# Nanobody mutations at the interface with UPF0235 protein UT36_C0004G0022

The surface that the binder covers is formed by β-strands, their adjoining loops and part of a helix, and it mixes hydrophobic side chains with charged groups and exposed backbone. It belongs to UPF0235 protein UT36_C0004G0022 from unclassified Candidatus Peregrinibacteria. The binder is a nanobody (VHH) of 112 residues. All structures and outcomes are computed rather than measured, each effect coming from a comparison of predicted interfaces.

Target sequence: MDKTIPRYYRLKVIPKSSTTELVEIMSDGTLKIRVAAPPEKGKANAELIKFLSNHFGVLKTAITIVSGKSEPLKLIRITK

Starting binder sequence: EVQLVESGGGLVQAGGSLRLSCVASGIPIRFEVFAWYRQPPGNERDWVATIFEKLSTYADSVKGRFTVSRDNAKNTLYLQMNSLEPEDTATYYCWDNFNSIWGQGTLVTVSS

Folding the sequences together gives this model.
Amino acid sequence: MDKTIPRYYRLKVIPKSSTTELVEIMSDGTLKIRVAAPPEKGKANAELIKFLSNHFGVLKTAITIVSGKSEPLKLIRITK
Amino acid sequence: EVQLVESGGGLVQAGGSLRLSCVASGIPIRFEVFAWYRQPPGNERDWVATIFEKLSTYADSVKGRFTVSRDNAKNTLYLQMNSLEPEDTATYYCWDNFNSIWGQGTLVTVSS
């Protein structure tokens, strides 16, 4: 079976929200996502990965934070 | 191979409307980030709008007059342009953010 070509997304993450949702597309293509988790390392990222898994219909293991793990601006790779 | 082909441009009177299309081939558009740009004669390309799924954002100069949309079944993006002004005269391009690919462009001329 051929390997799926990965997709890369730039995200701006806003933690400490009441809901986790995709809220905005910025002019440069960055996706703005509110995350219902504290900004502490790991918690917001885990909630983000859960959201992306459900939104794109992929396993959590198909989602990698390539850069910006501790930053609001993140680069995400998604494979199928 | 990914290709984008714009169409729907033409000559229109000020105050009129046009709908531009951008047909994508080689990639489904469902999870792609796309943008429309325009290049007035003798000028640089200017950003017009960006779309992802049902979310969109617009340059101030076109807000309230232009609307982006998509039809995933036709693999096509649209730019609905209303209340056109002579300053909207430009070659309009669609842009695929993921692959960094431009379409060939479609010329819109707005006469006064």

Residues are numbered sequentially along each chain, without an antibody numbering scheme. Each candidate is built from and compared with the reference, meaning the best design so far.

## CDR2 and CDR3 against the strands

For the candidate carrying L55V and F98Y, predicted affinity falls sharply relative to the reference. Binder Leu55, in CDR2, normally lies along target Leu22, Val23, Glu24 and Ile25, while binder Phe98, in CDR3, rests on target Arg7 and Tyr8. The candidate cannot be placed reliably on the target. Valine shortens one side chain and tyrosine adds a hydroxyl to the other, and either could be responsible.

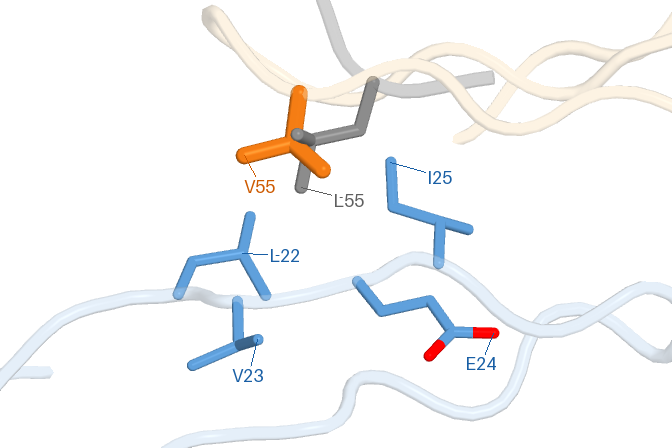
L55V is shown beside target Leu22, Val23, Glu24 and Ile25, with the old side chain gray, the new one orange and the target residues blue. These views use one predicted model apiece and draw its polar contacts as dashes; only those that persist from model to model count as bonds in the text.

In a word, the predicted effect of F52M is worse, and by a wide margin. The ring of binder Phe52, in CDR2, sits among target Tyr9, Leu22, Ile25, Leu31 and Phe56, and with methionine no dependable binding arrangement emerges. Since methionine is also hydrophobic, this patch probably needs the flat, rigid shape of the ring as well.

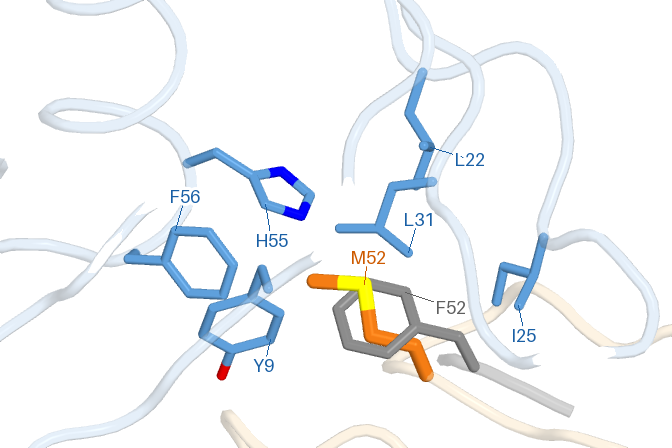
F52M is shown among target Tyr9, Leu22, Ile25, Leu31, His55 and Phe56.

According to the prediction, F98R makes the binder much worse at holding the target. The mutation replaces the ring that lies against target Arg7 and Tyr8 with a long, positively charged side chain. Repulsion from Arg7 is plausible, although the modelled complex is too uncertain to show it.

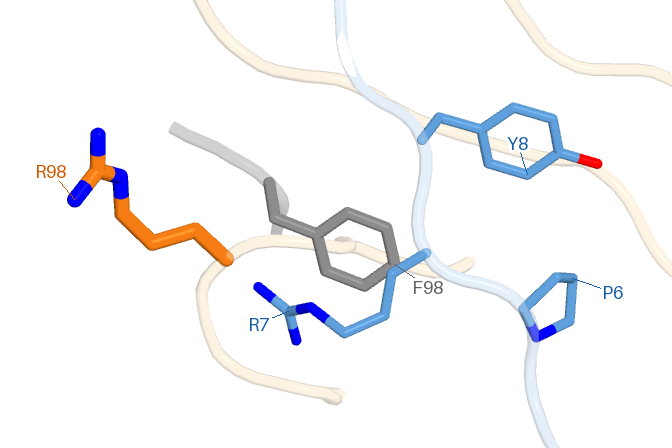
F98R is shown next to target Pro6, Arg7 and Tyr8.

## CDR1 and the hydrophobic patch

The candidate with E32R and F52E is annotated as a far weaker binder in the prediction. In the reference, binder Glu32 of CDR1 forms a salt bridge with target Arg7, and arginine would bring like charges together there. Glutamate at binder position 52 would put a charge into the hydrophobic patch. Either could explain why no credible complex forms.

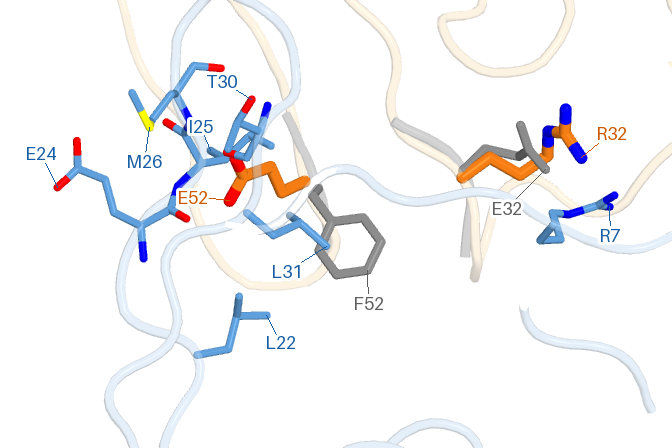
F52E and E32R are overlaid on the earlier design's pose, near target Arg7, Leu22, Glu24, Ile25 and Leu31.

With V33F, computed affinity for the target worsens greatly. Binder Val33, in CDR1, touches target Ile25 in the reference, whereas the contacts of the phenylalanine cannot be assigned with confidence. The ring may be too large for the available space.

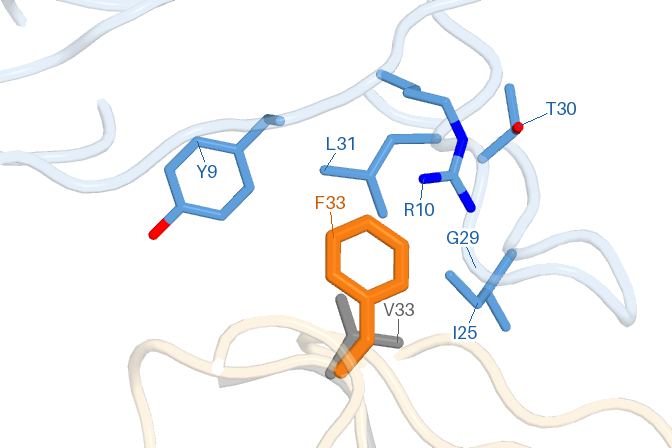
V33F is overlaid on the earlier design's pose, near target Tyr9, Arg10, Ile25, Gly29 and Leu31.

Predicted engagement of the target by the V33Y candidate wanes steeply. An aromatic ring again replaces the compact valine beside target Ile25, and again the binder has no well-defined placement. The hydroxyl offers no rescue, consistent with a problem of size or shape.

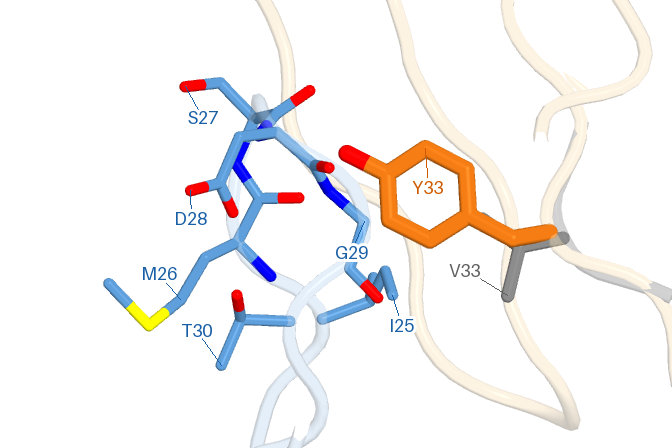
V33Y is overlaid on the earlier design's pose, along the target segment from Ile25 to Thr30.

## The flanks of the patch

For the T57L candidate, expected affinity falls far below that of the reference. Binder Thr57, in CDR2, lies against target Ile25 and Met26, but leucine yields no trustworthy complex despite these hydrophobic neighbors. Its extra bulk, the missing hydroxyl or both may be at fault.

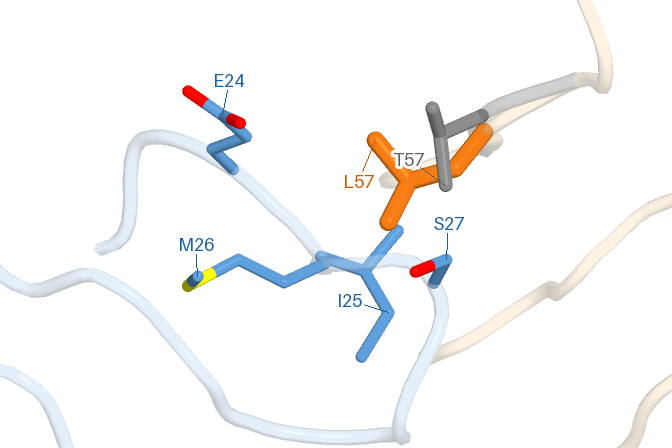
T57L is overlaid on the earlier design's pose, beside target Glu24, Ile25, Met26 and Ser27.

The one-word summary of F98N is better, as far as predicted binding goes. Where phenylalanine leans on target Arg7 and Tyr8, asparagine forms a hydrogen bond to the backbone of Tyr8. A small amide can pair with backbone groups exposed on a strand, which here seems worth more than the aromatic contact. F98N is carried forward in the new reference.

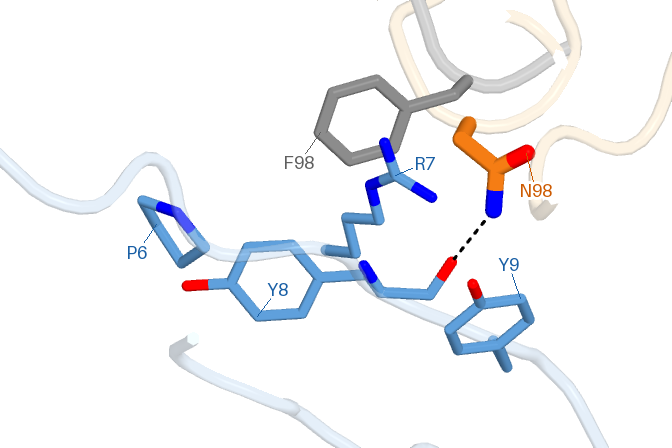
F98N is shown beside target Pro6, Arg7, Tyr8 and Tyr9.

## CDR1 and CDR3 between the strands

The prediction is that V33W with N98V leaves the binder far less able to hold the target. In the reference, binder Val33 meets target Ile25 and Gly29, and binder Asn98 bonds to the target backbone. The candidate's own contacts are unresolved. Tryptophan probably crowds the site, and a valine side chain cannot make the hydrogen bond, but the two effects cannot be separated.

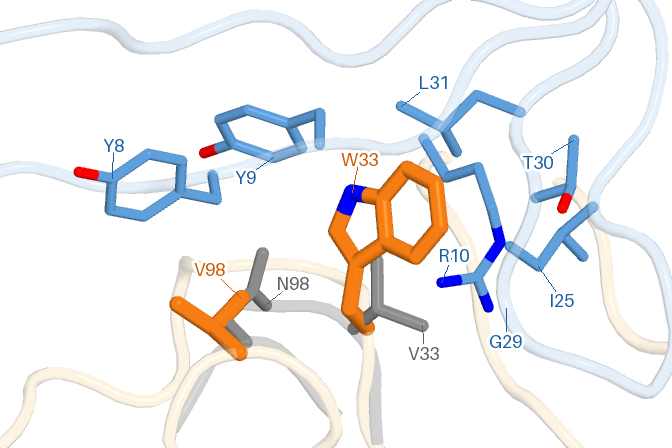
V33W and N98V are overlaid on the earlier design's pose, near target Tyr8, Tyr9, Ile25, Gly29 and Leu31.

V33I together with N97Q is marked by better predicted binding. Binder Ile33 keeps valine's contacts with target Ile25 and Gly29 and also reaches Tyr9 and Leu31. Binder Asn97, in CDR3, only grazes target Arg10, Asp28 and Gly29, and glutamine grazes just the latter two. Elsewhere, binder Thr57 loses contact with target Ile25. Fuller packing by isoleucine's extra carbon is a reasonable explanation, but neither mutation is tested alone. Both join F98N in the reference.

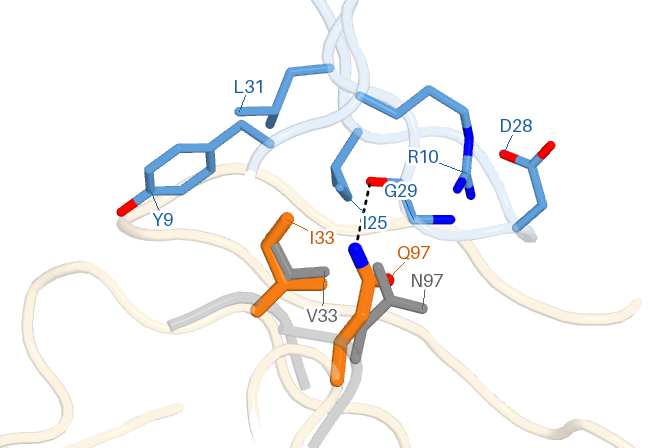
V33I and N97Q are shown with target Tyr9, Arg10, Ile25, Asp28, Gly29 and Leu31.

## CDR2 at the helix and the strand end

With E53A, modelled affinity worsens severely. Binder Glu53, in CDR2, rests against target His55 on the helix and forms a hydrogen bond with it. Alanine does neither and merely brushes target Leu22. Contacts gained between binder Glu32 and target Arg7, and between binder Thr57 and target Ile25, do not compensate, which suggests that the polar link to the helix is an important anchor.

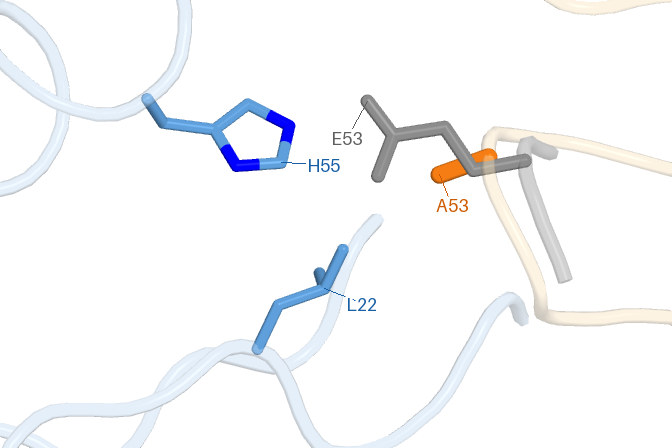
E53A is shown with target Leu22 and His55.

Computed engagement of the target by the T57N candidate persists essentially unchanged. Threonine now touches target Met26 and Ser27, whereas asparagine lies against target Ile25 and forms a hydrogen bond to its backbone. Meanwhile, binder Thr50 loses its hydrogen bond to the backbone of target Ser27. The gain and loss may cancel, and the reference keeps Thr57.

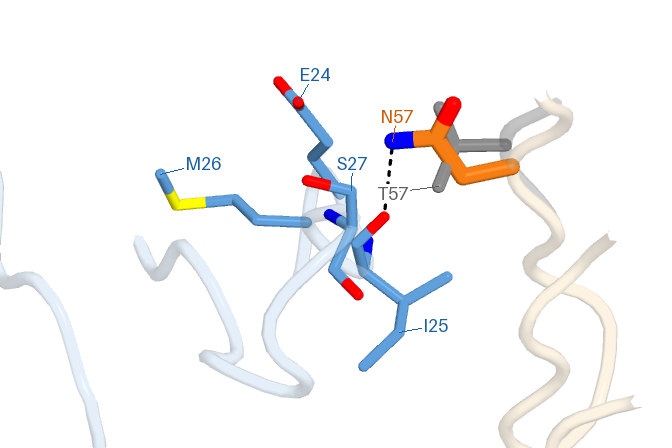
T57N is shown beside target Glu24, Ile25, Met26 and Ser27.

For the T57V candidate, predicted affinity falls. Contact shifts from target Met26 and Ser27 to Ile25 and Met26. Valine has nearly the shape of threonine, with a methyl in place of the hydroxyl, so polarity appears to matter here. That reading also fits the tolerance of asparagine and the earlier loss with leucine.

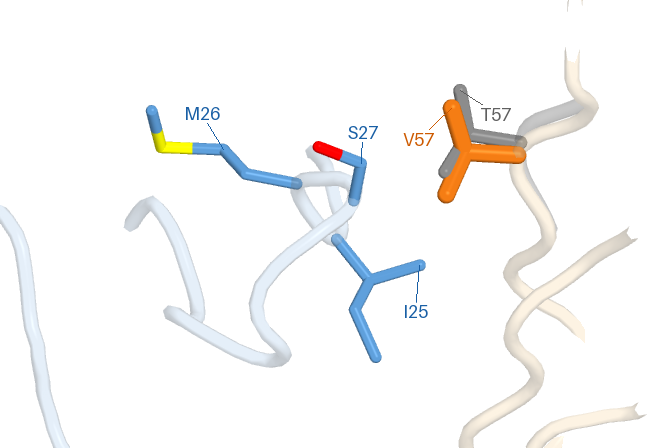
T57V is shown beside target Ile25, Met26 and Ser27.

## The rim and center of the site

Summed up in a word, predicted binding with E32I and N99S is worse. Binder residue 32 only skims target Arg7 with either side chain, and binder residue 99, in CDR3, has no lasting target contact before or after, so local contacts do not explain the result. Elsewhere, binder Ile27 gains contact with target Arg7, binder Arg30 forms a hydrogen bond to the backbone of target Phe56, and the backbone of binder Phe31 forms one to target Arg7. However, binder Phe52 parts from target Tyr9, and binder Glu53 loses its bond to target His55. These losses may outweigh the gains.

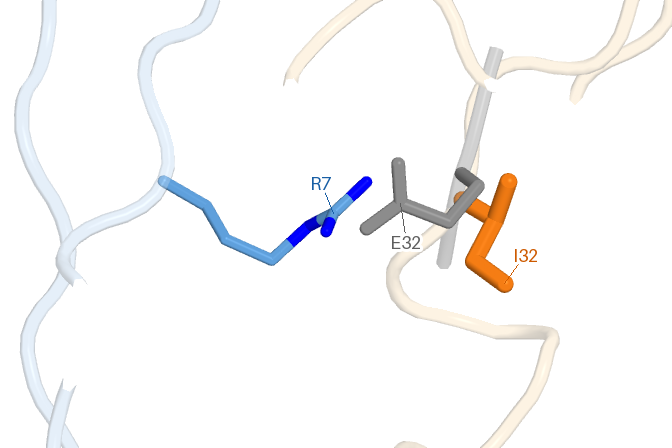
E32I is shown with target Arg7.

According to the prediction, T57N with N98M weakens the binder's hold on the target. Binder Asn57 again exchanges target Met26 and Ser27 for Ile25 and its backbone. Methionine keeps the contact with target Arg7 that binder Asn98 makes in the current reference, but lacks the hydrogen bond to target Tyr8. Binder Ile33 also loses touch with target Tyr9. Because T57N alone is about neutral, N98M is the likely cause, plausibly through the missing backbone bond.

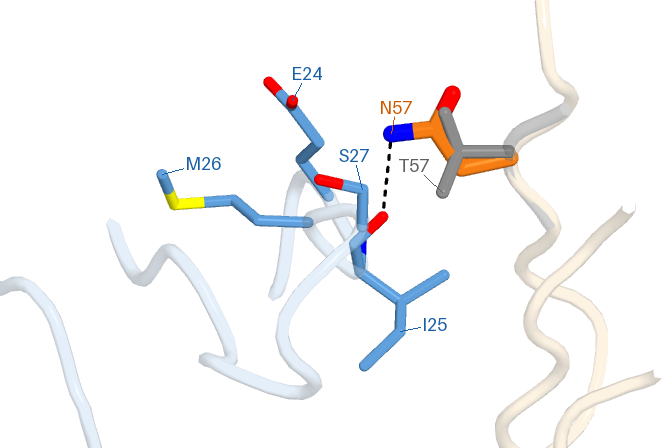
The T57N mutation of this candidate is shown with target Glu24, Ile25, Met26 and Ser27.

The pairing of F52W with T57V is annotated with much poorer predicted binding. In the reference, binder Phe52 occupies the hydrophobic patch and binder Thr57 meets target Met26 and Ser27, but the candidate finds no reliable position on the target. T57V alone causes a smaller loss, so tryptophan probably adds a penalty, perhaps because its larger ring fits the patch poorly.

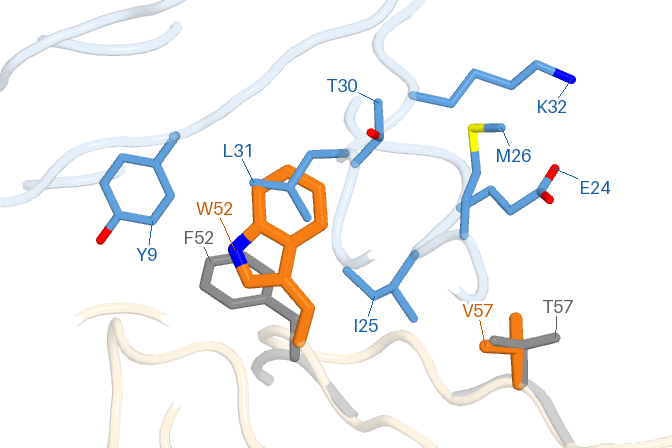
F52W and T57V are overlaid on the earlier design's pose, near target Tyr9, Glu24, Ile25, Met26 and Leu31.

## The whole interface

The best design carries V33I, N97Q and F98N. It is predicted to bind far better than the starting nanobody, and its interface is modelled with confidence.

Final binder sequence: EVQLVESGGGLVQAGGSLRLSCVASGIPIRFEIFAWYRQPPGNERDWVATIFEKLSTYADSVKGRFTVSRDNAKNTLYLQMNSLEPEDTATYYCWDQNNSIWGQGTLVTVSS

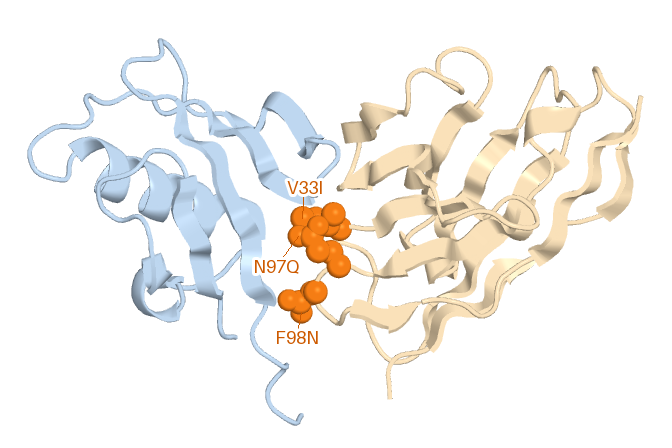
The whole final complex is shown with the target pale blue, the binder pale orange and the side chains changed by V33I, N97Q and F98N as orange spheres.

The predictions favor a closely fitted hydrophobic center flanked by hydrogen bonds. At the center, binder position 52 does best with phenylalanine against target Tyr9, Leu22, Ile25, Leu31 and Phe56, and binder position 33 with a branched aliphatic side chain such as isoleucine. Around them, the favored binder residues are glutamate at 53 for target His55, asparagine at 98 for the backbone of target Tyr8, and a small polar residue, threonine or asparagine, at 57. Binder Phe31, Trp47, Thr50 and Leu55 complete the modelled interface, although none is mutated alone.

The predictions disfavor aromatic rings at binder position 33, flexible, charged or larger replacements for Phe52, nonpolar side chains at 57 and arginine at 98. They also argue against giving up the hydrogen bonds to target His55 and Tyr8, and for His55 this holds even when new contacts appear elsewhere.